The target is a restriction endonuclease type IV Mrr domain-containing protein from a Thermoprotei archaeon.

Target sequence: MHETLSYIARELAKRGYKITEEASIRGIAGFSYKFDLIVEDPSTKKKVSLMYVEEVDARHVIPILAIRYGMDMKHVIICTSSDEHAARLLREAGITVLSFESISDSSKLLEFIEKIFKENKG

Starting minibinder sequence: MSKDFEDRFDKIDPKYTGREKALANLAQILLYVMAAIRVIELIIKSKEMTPEEKKKMIETILKNLIEYLKKKLKKLKKAIKEFFKEEKKGGKNN

Co-folded model of the target and the binder:
């Protein structure tokens, strides 16, 4: 598992989140998706998936969005680099994309992930 | 697309019968088509892309979809063959 994801997992566990590493979850289509982490807020039962993709580009857009249609949870992509248009399309489709090129500090990645759990849903 | 990334999405329970495998592959095809339709809509509506960038992105998206569908149709065909082989042996109501 990527070192940054290991850091995120440890820090979220300290903060009371339930962490499942290298999780394989069956989707609505009857096949499994493999995520690097599943993070659950025990108070709300909200789950967020984290997946590391070294370089996000146009090839990843359909497969990642298909995960959204096959599963009912928030999906976060963490990457070293990303094509600007591909990342924008994913974000417009409701996928969170966090790039090391634009986020140089692991603690800042942690802040973005926690914000997902703290969003007010009226 | 890297093989490690593809392996995250194409894992069918090894205990599935031919019928279950065929249904899973068909459902995956439908999910990918739905995703492609949404992505193309977003590209068309984009205010950030030039017409040339939209054309190139749509061509790339369709190329990737076609490559995926060819692979999945092959797996679906194999799963359907397994289903009919299983029914012939069972000779019954499955």
């Amino acid at each position: 598992m990527h070192e940054t994801l290991s850091y995120i997992a440890r820090e979220l566990a300290k903060r009371g989140y339930k962490i499942t590493e290298e999780a394989s979850i069956r989707g609505i289509a009857g096949f499994s998706y493999k995520f690097d982490l599943i993070v659950e807020d025990p108070s709300t039962k909200k789950k967020v998936s984290l997946m590391y993709v070294e370089e996000v580009d146009a090839r990843h857009v359909i497969p990642i969005l298909a995960i959204r249609y096959g599963m009912d949870m928030k999906h976060v992509i963490i990457c070293t680099s990303s094509d600007e248009h591909a990342a924008r399309l994913l974000r417009e489709a409701g996928i969170t994309v966090l790039s090391f090129e634009s986020i140089s500090d692991s603690s800042k990645l942690l802040e973005f992930i926690e914000k997902i759990f703290k969003e007010n849903k009226g | 697309m890297s093989k490690d990334f593809e392996d995250r999405f194409d894992k069918i329970d090894p205990k599935y019968t031919g019928r279950e495998k065929a249904l899973a592959n068909l459902a995956q095809i439908l999910l990918y088509v739905m995703a492609a339709i949404r992505v193309i809509e977003l590209i068309i509506k984009s205010k950030e892309m030039t017409p040339e960038e939209k054309k190139k992105m749509i061509e790339t998206i369709l190329k990737n979809l076609i490559e995926y569908l060819k692979k999945k149709l092959k797996k679906l065909k194999k799963a359907i063959k397994e289903f009919f082989k299983e029914e012939k042996k069972g000779g019954k109501n499955n």

All structures and effects on binding described here are computational predictions rather than measurements.

## Candidate 1: M1Q and A35F

With M1Q and A35F, predicted affinity falls, and the starting design remains the incumbent. Glutamine gives up the contacts of binder M1 with target R59, H60 and P63. In the binder's second helix, F35 still meets target L65, A66 and Y69 but loses I62. Either the lost methionine packing or the bulk of the ring could be responsible.

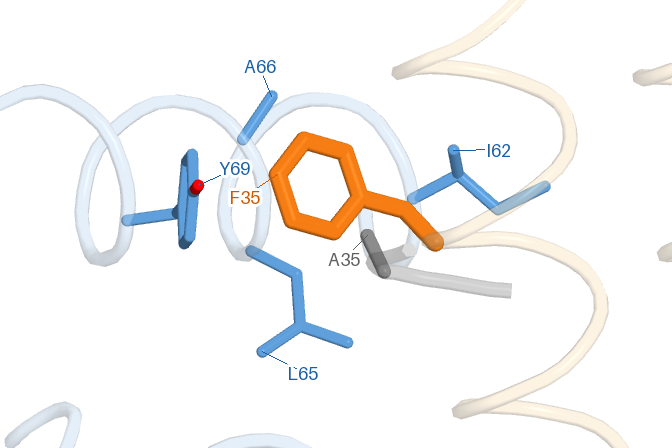
A35F beside target I62, L65, A66 and Y69, with the old side chain in gray, the new one in orange and target residues in blue. These views use one predicted model apiece and draw its polar contacts as dashes; the text goes by what most predictions agree on, which may be fewer bonds.

## Candidate 2: F5M and Y32F

The pair F5M and Y32F outperforms the starting design in silico and is carried forward. In the first helix, M5 retains the packing against target M51, H60, P63 and I64, though not V53. In the second, F32 covers target I62, P63 and A66 as tyrosine did. Binder S2 and Q28 gain hydrogen bonds to target H60 and Y33, respectively. A flexible side chain and a ring without a hydroxyl may both suit this largely nonpolar surface.

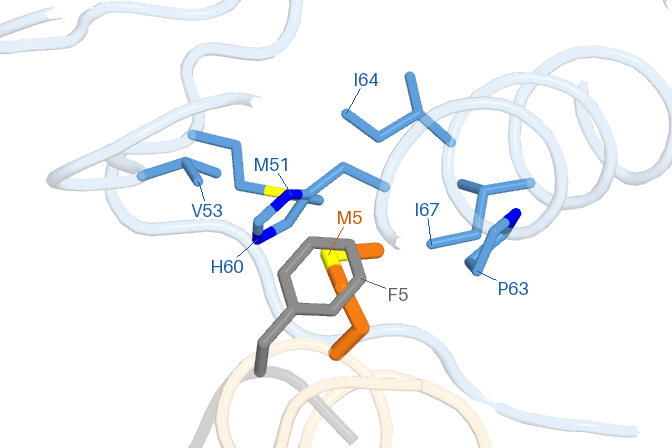
F5M with target M51, V53, H60, P63, I64 and I67.

## Candidate 3: M5R and Y16K

Introducing M5R and Y16K is predicted to weaken binding. Arginine makes no lasting contact where methionine lay against target M51, H60, P63 and I64, plausibly because a charge is poorly accommodated there. In the following binder loop, K16 hydrogen-bonds to the backbone of target G30 but lacks the tyrosine's bond to target R26.

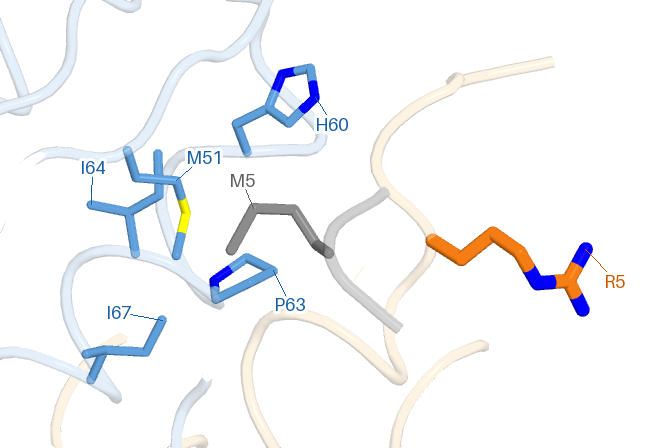
M5R with target M51, H60, P63, I64 and I67.

## Candidate 4: Q28F and E53A

Predicted affinity decreases with Q28F and E53A. In the second helix, F28 still lies against target F31 and Y33 but cannot reproduce the glutamine's hydrogen bond to the latter. In the third, alanine removes the hydrogen bond to target H85 and most of the contact. Either polar interaction may matter.

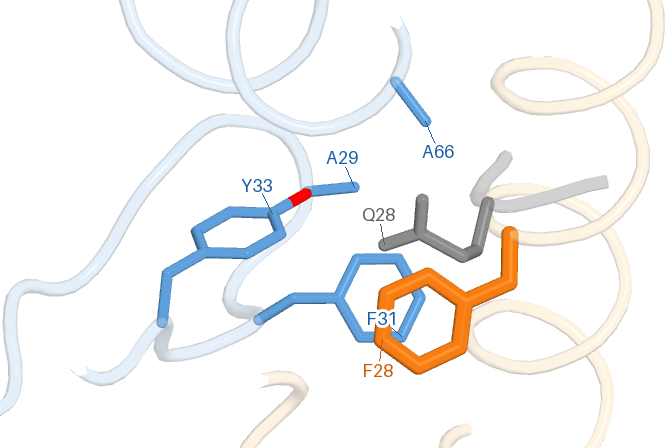
Q28F with target A29, F31, Y33 and A66.

## Candidate 5: L31R and M49F

The candidate carrying L31R and M49F underperforms the incumbent in silico by a wide margin. Binder L31, in the second helix, rests on target Y69, whereas arginine contacts target A66 and hydrogen-bonds to Y33. Binder loop residue 49 exchanges target H85 and L89 for R88. Placing a charge among nonpolar and aromatic groups may cost more than the new bond returns.

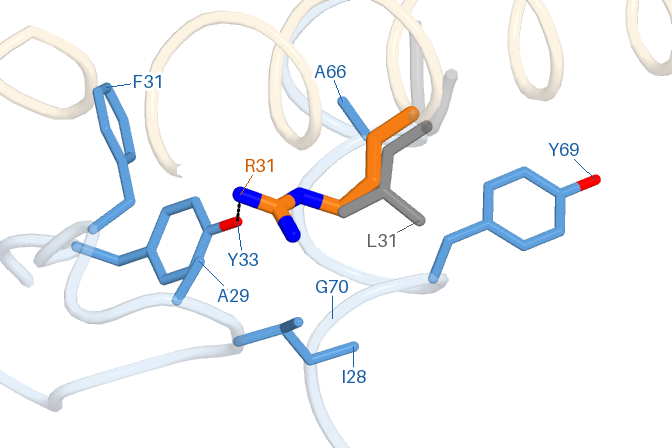
L31R with target residues including Y33, A66 and Y69.

## Candidate 6: Y16A and E48S

Y16A and E48S leave predicted affinity essentially unchanged, and neither loop mutation is retained. Alanine abandons target R26 and G30, while serine hydrogen-bonds to target R88 and removes a negative charge near target E92. The effects may cancel, or both sites may contribute little.

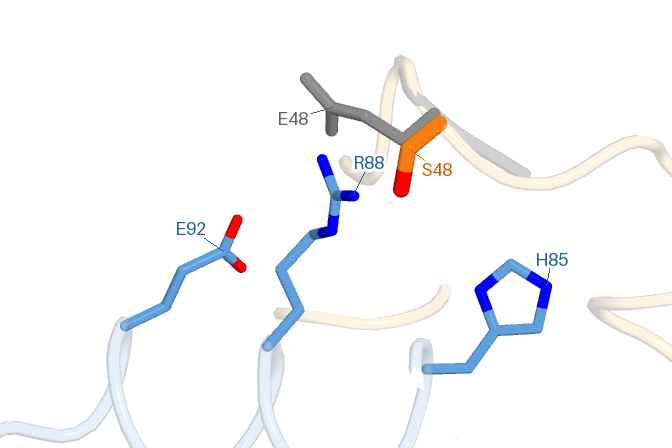
E48S with target H85, R88 and E92.

## Candidate 7: R38V, E48Y and T60L

Together, R38V, E48Y and T60L perform about as well in silico as the incumbent, which stays. In the second helix, residue 38 shifts from target L65 to Y69. Binder Y48 keeps the contact with target R88, and L60, in the third helix, meets target A58 as threonine did. These positions appear to tolerate quite different chemistry.

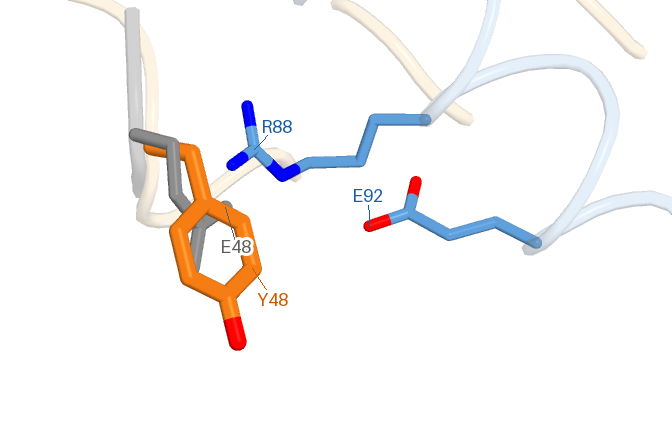
E48Y with target R88 and E92.

## Candidate 8: N25A, L31D and I43N

Predicted affinity falls sharply with N25A, L31D and I43N, all in the second helix. Alanine loses a marginal contact with target F31, and N43 only grazes target L89, against which isoleucine packed. Binder D31 hydrogen-bonds to target Y33 and lies against A66 and Y69. Both charges at binder position 31 now accompany large losses, suggesting a preference for an uncharged residue, although neither is tested alone.

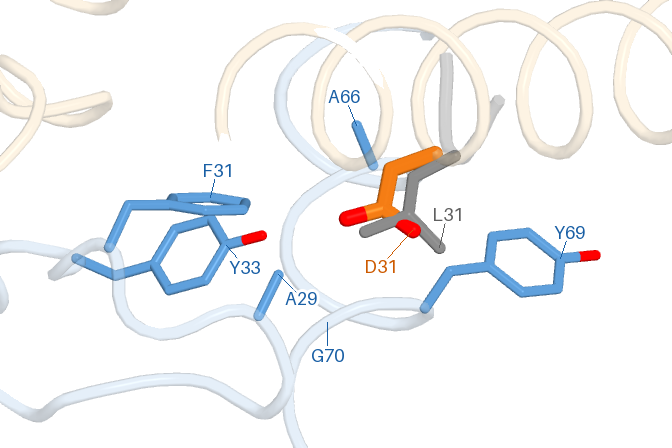
L31D with target residues including Y33, A66 and Y69.

## Candidate 9: D10E and A35I

D10E combined with A35I is predicted to weaken binding. Binder loop residue 10 remains at the fringe of the interface. Isoleucine keeps target I62, L65 and A66 but loses Y69, and neighbouring binder A36 loses target I62. As with phenylalanine earlier, a larger residue 35 may prevent the helices from fitting closely.

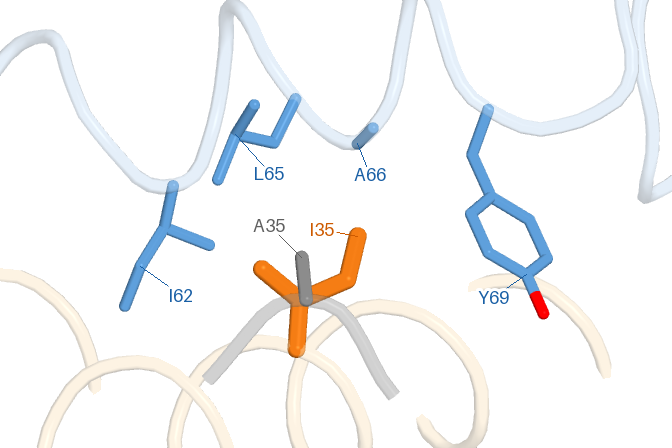
A35I with target I62, L65, A66 and Y69.

## Candidate 10: K11Y, M34H and A36S

With K11Y, M34H and A36S, the design underperforms in silico. Binder Y11 still touches target K34, but the loop loses its backbone hydrogen bond to target S32. In the second helix, H34 preserves the contact with target Y69, while serine largely withdraws from target I62. The lost backbone pairing and the more polar residue 36 are both plausible causes.

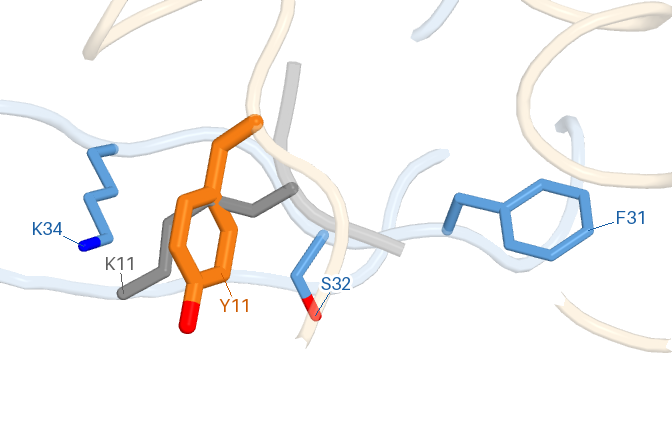
K11Y with target F31, S32 and K34.

## Candidate 11: F9M and N25Y

Predicted affinity rises with F9M and N25Y, and both join the incumbent. In the first helix, methionine maintains the phenylalanine's contacts with target Y33, P63 and I67. Tyrosine settles against target F31, which asparagine scarcely reached, and binder D13 gains a salt bridge to target R26. The added aromatic packing is a reasonable explanation, although a better fit of M9 cannot be excluded.

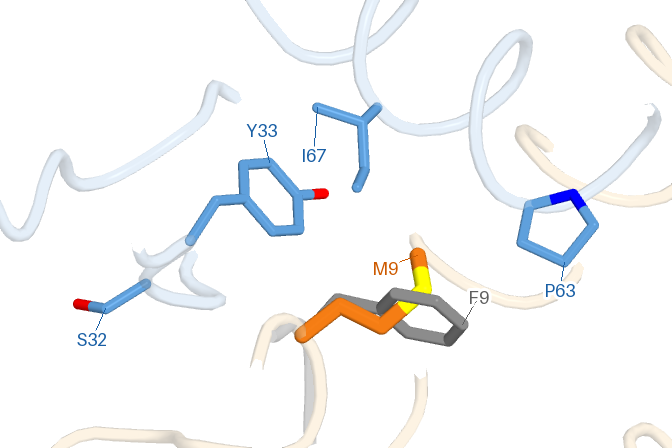
F9M with target S32, Y33, P63 and I67.

## Candidate 12: K11N, T60F and N64Q

K11N, T60F and N64Q are predicted to strengthen binding, and this candidate becomes the incumbent. Binder N11 keeps the backbone pairing with target S32 and adds a further hydrogen bond to that residue's backbone. In the third helix, F60 extends the packing from target A58 to R59, and Q64 bonds to the backbone of R59, a residue the shorter asparagine only brushed. The gain may come from either region.

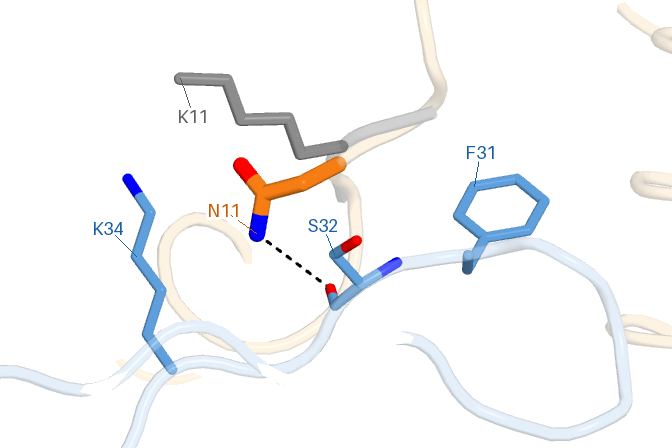
K11N with target F31, S32 and K34.

## Candidate 13: M49S and F60M

Predicted affinity holds steady with M49S and F60M, so the incumbent is kept. Serine relinquishes target H85, as does binder E53, and M60 touches target A58 but no longer R59. The absence of a penalty suggests that the contacts around target H85 are dispensable.

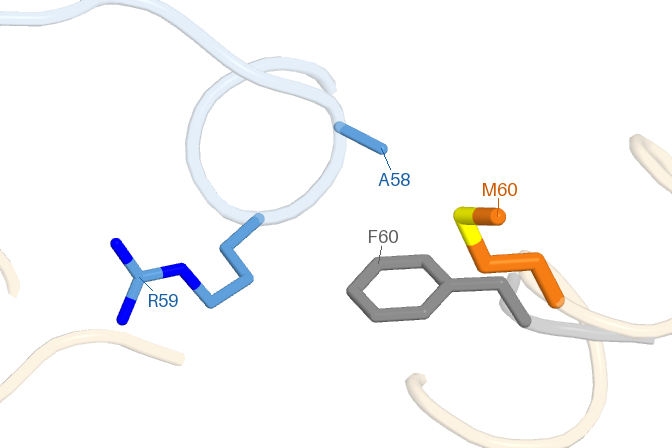
F60M with target A58 and R59.

## Candidate 14: A24I, L42I and F60Y

The combination of A24I, L42I and F60Y underperforms the incumbent in silico. In the second helix, I24 still meets target F31, and I42 adds target L89 to E92 and A93. Binder Y60 keeps target A58 and R59. These contacts do not explain the decline, though binder I12 and Y25 both lose target F31, perhaps through crowding by I24.

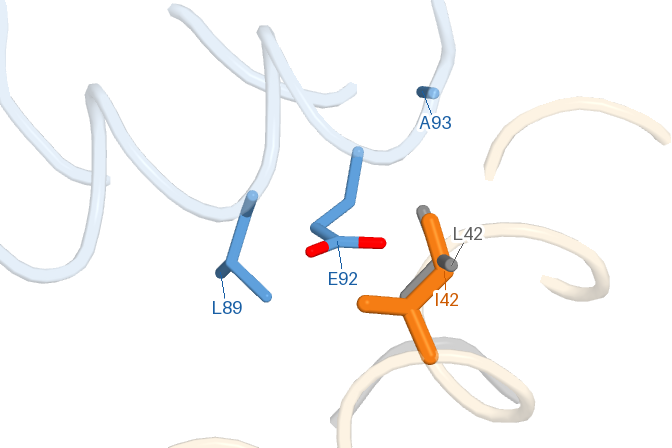
L42I with target L89, E92 and A93.

## Candidate 15: R8W, M9F and Q28E

R8W, M9F and Q28E produce a large decrease in predicted affinity. Binder R8, in the first helix, forms a salt bridge with target D36 and hydrogen-bonds to the backbones of target K34 and Y52. Tryptophan trades these for nonpolar contacts, including target M51 and I64, which binder M5 loses. The restored F9 keeps the methionine's partners and adds target A66, while E28 loses the bond to target Y33. Extra packing apparently cannot replace the polar interactions.

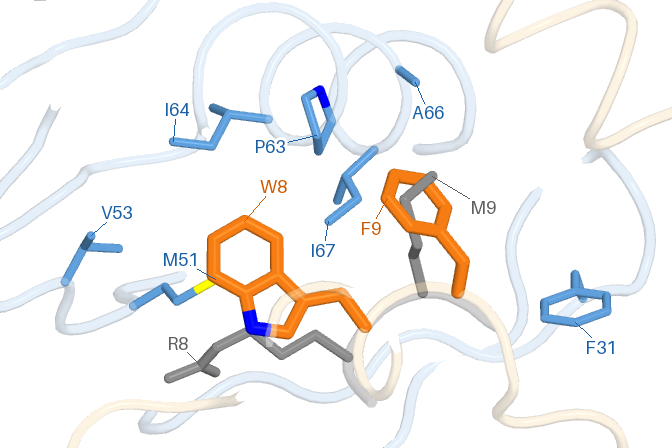
R8W and M9F with target residues including M51, V53, P63, I64 and I67.

## Candidate 16: R38Q and I43S

No appreciable change in binding is predicted for R38Q and I43S, and they are not adopted. Glutamine replaces packing against target L65 with a hydrogen bond to Y69, while serine hardly reaches target L89. Tolerance of a polar residue 43 hints that I43N is not the main liability in candidate 8.

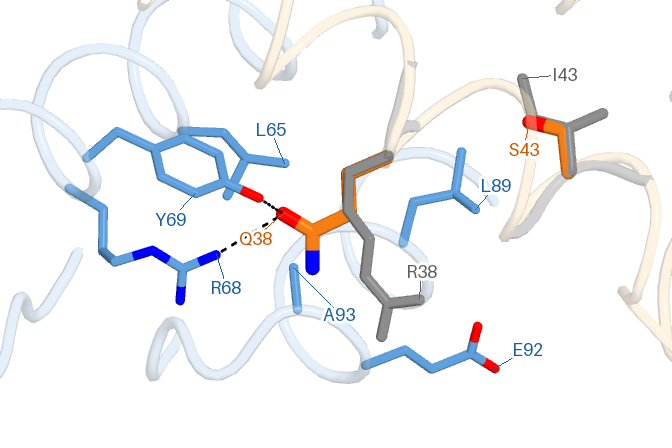
R38Q and I43S with target L65, R68, Y69, L89, E92 and A93.

## Candidate 17: M5K, N11S and E53D

With M5K, N11S and E53D, predicted affinity decreases. Lysine, like arginine before it, vacates the patch formed by target M51, H60, P63 and I64. Binder S11 retains only the backbone pairing with target S32, whereas D53 preserves the glutamate's interactions with target H85. The result is consistent with a need for a nonpolar residue 5, although the loop mutation may contribute.

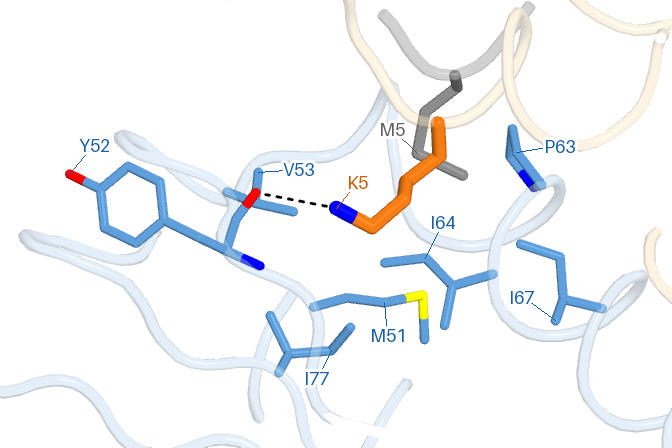
M5K with target residues including M51, P63, I64 and I67.

## Candidate 18: L31N and F60L

L31N and F60L are predicted to weaken binding. Asparagine still touches target Y69, but nearby binder Q28 loses its hydrogen bond and packing with target Y33. Binder L60 keeps target A58 and loses R59. Because methionine at position 60 gives up the same contact without evident cost, the polar residue at 31 is the likelier cause.

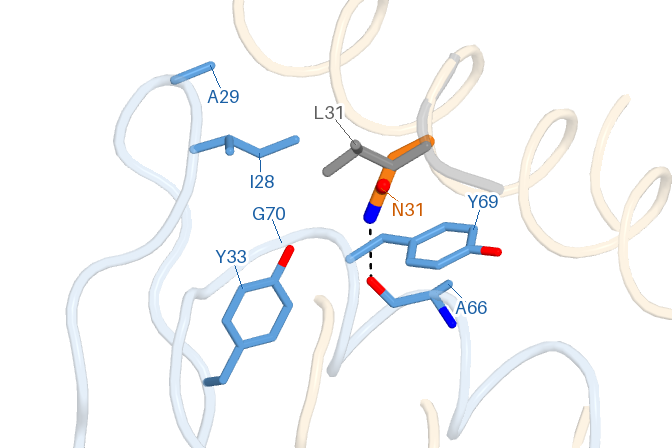
L31N with target residues including Y33, A66, Y69 and G70.

## Candidate 19: R8E and L31M

Predicted affinity falls steeply with R8E and L31M. Glutamate forfeits the salt bridge to target D36, which it would tend to repel, and the bonds to the backbones of target K34 and Y52. Methionine stays on target Y69 and adds G70. Since that mutation is conservative, the charge reversal probably dominates.

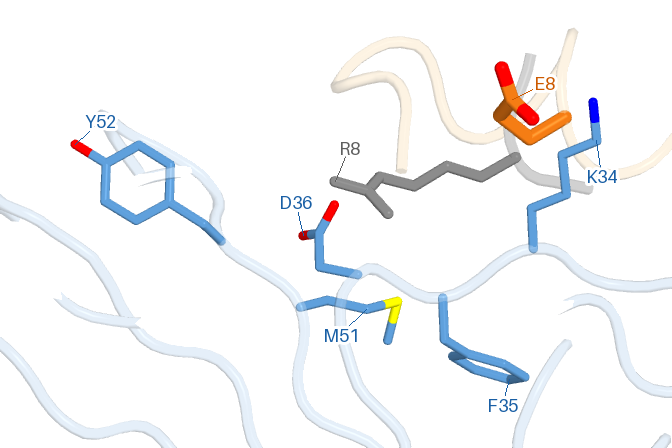
R8E with target K34, F35, D36, M51 and Y52.

## The resulting design and the target's preferences

The best design is candidate 12, which carries F5M, F9M, K11N, N25Y, Y32F, T60F and N64Q. It far outperforms the starting design in silico, and its interface is predicted with confidence.

Final sequence: MSKDMEDRMDNIDPKYTGREKALAYLAQILLFVMAAIRVIELIIKSKEMTPEEKKKMIEFILKQLIEYLKKKLKKLKKAIKEFFKEEKKGGKNN

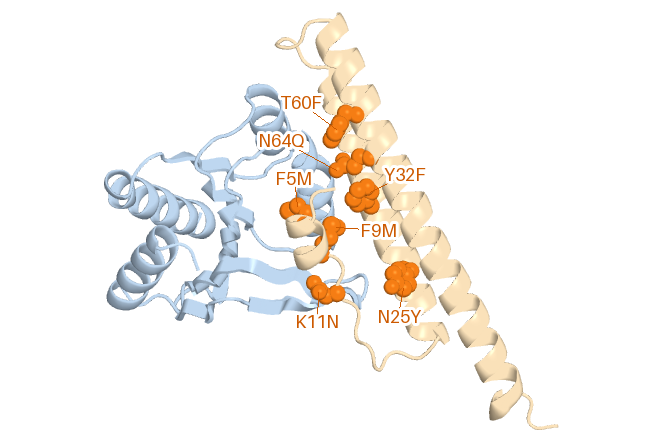
The final complex, with the target in pale blue, the binder in pale orange and side chains that differ from the start as orange spheres.

Because every candidate combines mutations, preferences at single positions remain inferences. The predictions favor nonpolar coverage of the target helix that runs through I62, P63, A66 and Y69, using methionine at binder positions 5 and 9, leucine at 31, phenylalanine at 32 and the small alanine at 35 and 36. They disfavor a positive charge at 5, charged or polar residues at 31 and added bulk at 35.

Along the target's strands, the predictions favor specific polar partners: binder R8 for target D36 and the nearby backbone, binder N11 for the backbone of target S32, and binder Q28 for target Y33. Both replacements of R8 accompany large losses in predicted affinity, making it a residue to preserve. Tyrosine at binder position 25, against target F31, accompanies a predicted gain, as do phenylalanine at 60 and glutamine at 64, beside target R59. Binder positions 16, 38, 43, 48 and 49 each accept a substitution in a candidate with little net change, and appear to offer the most freedom.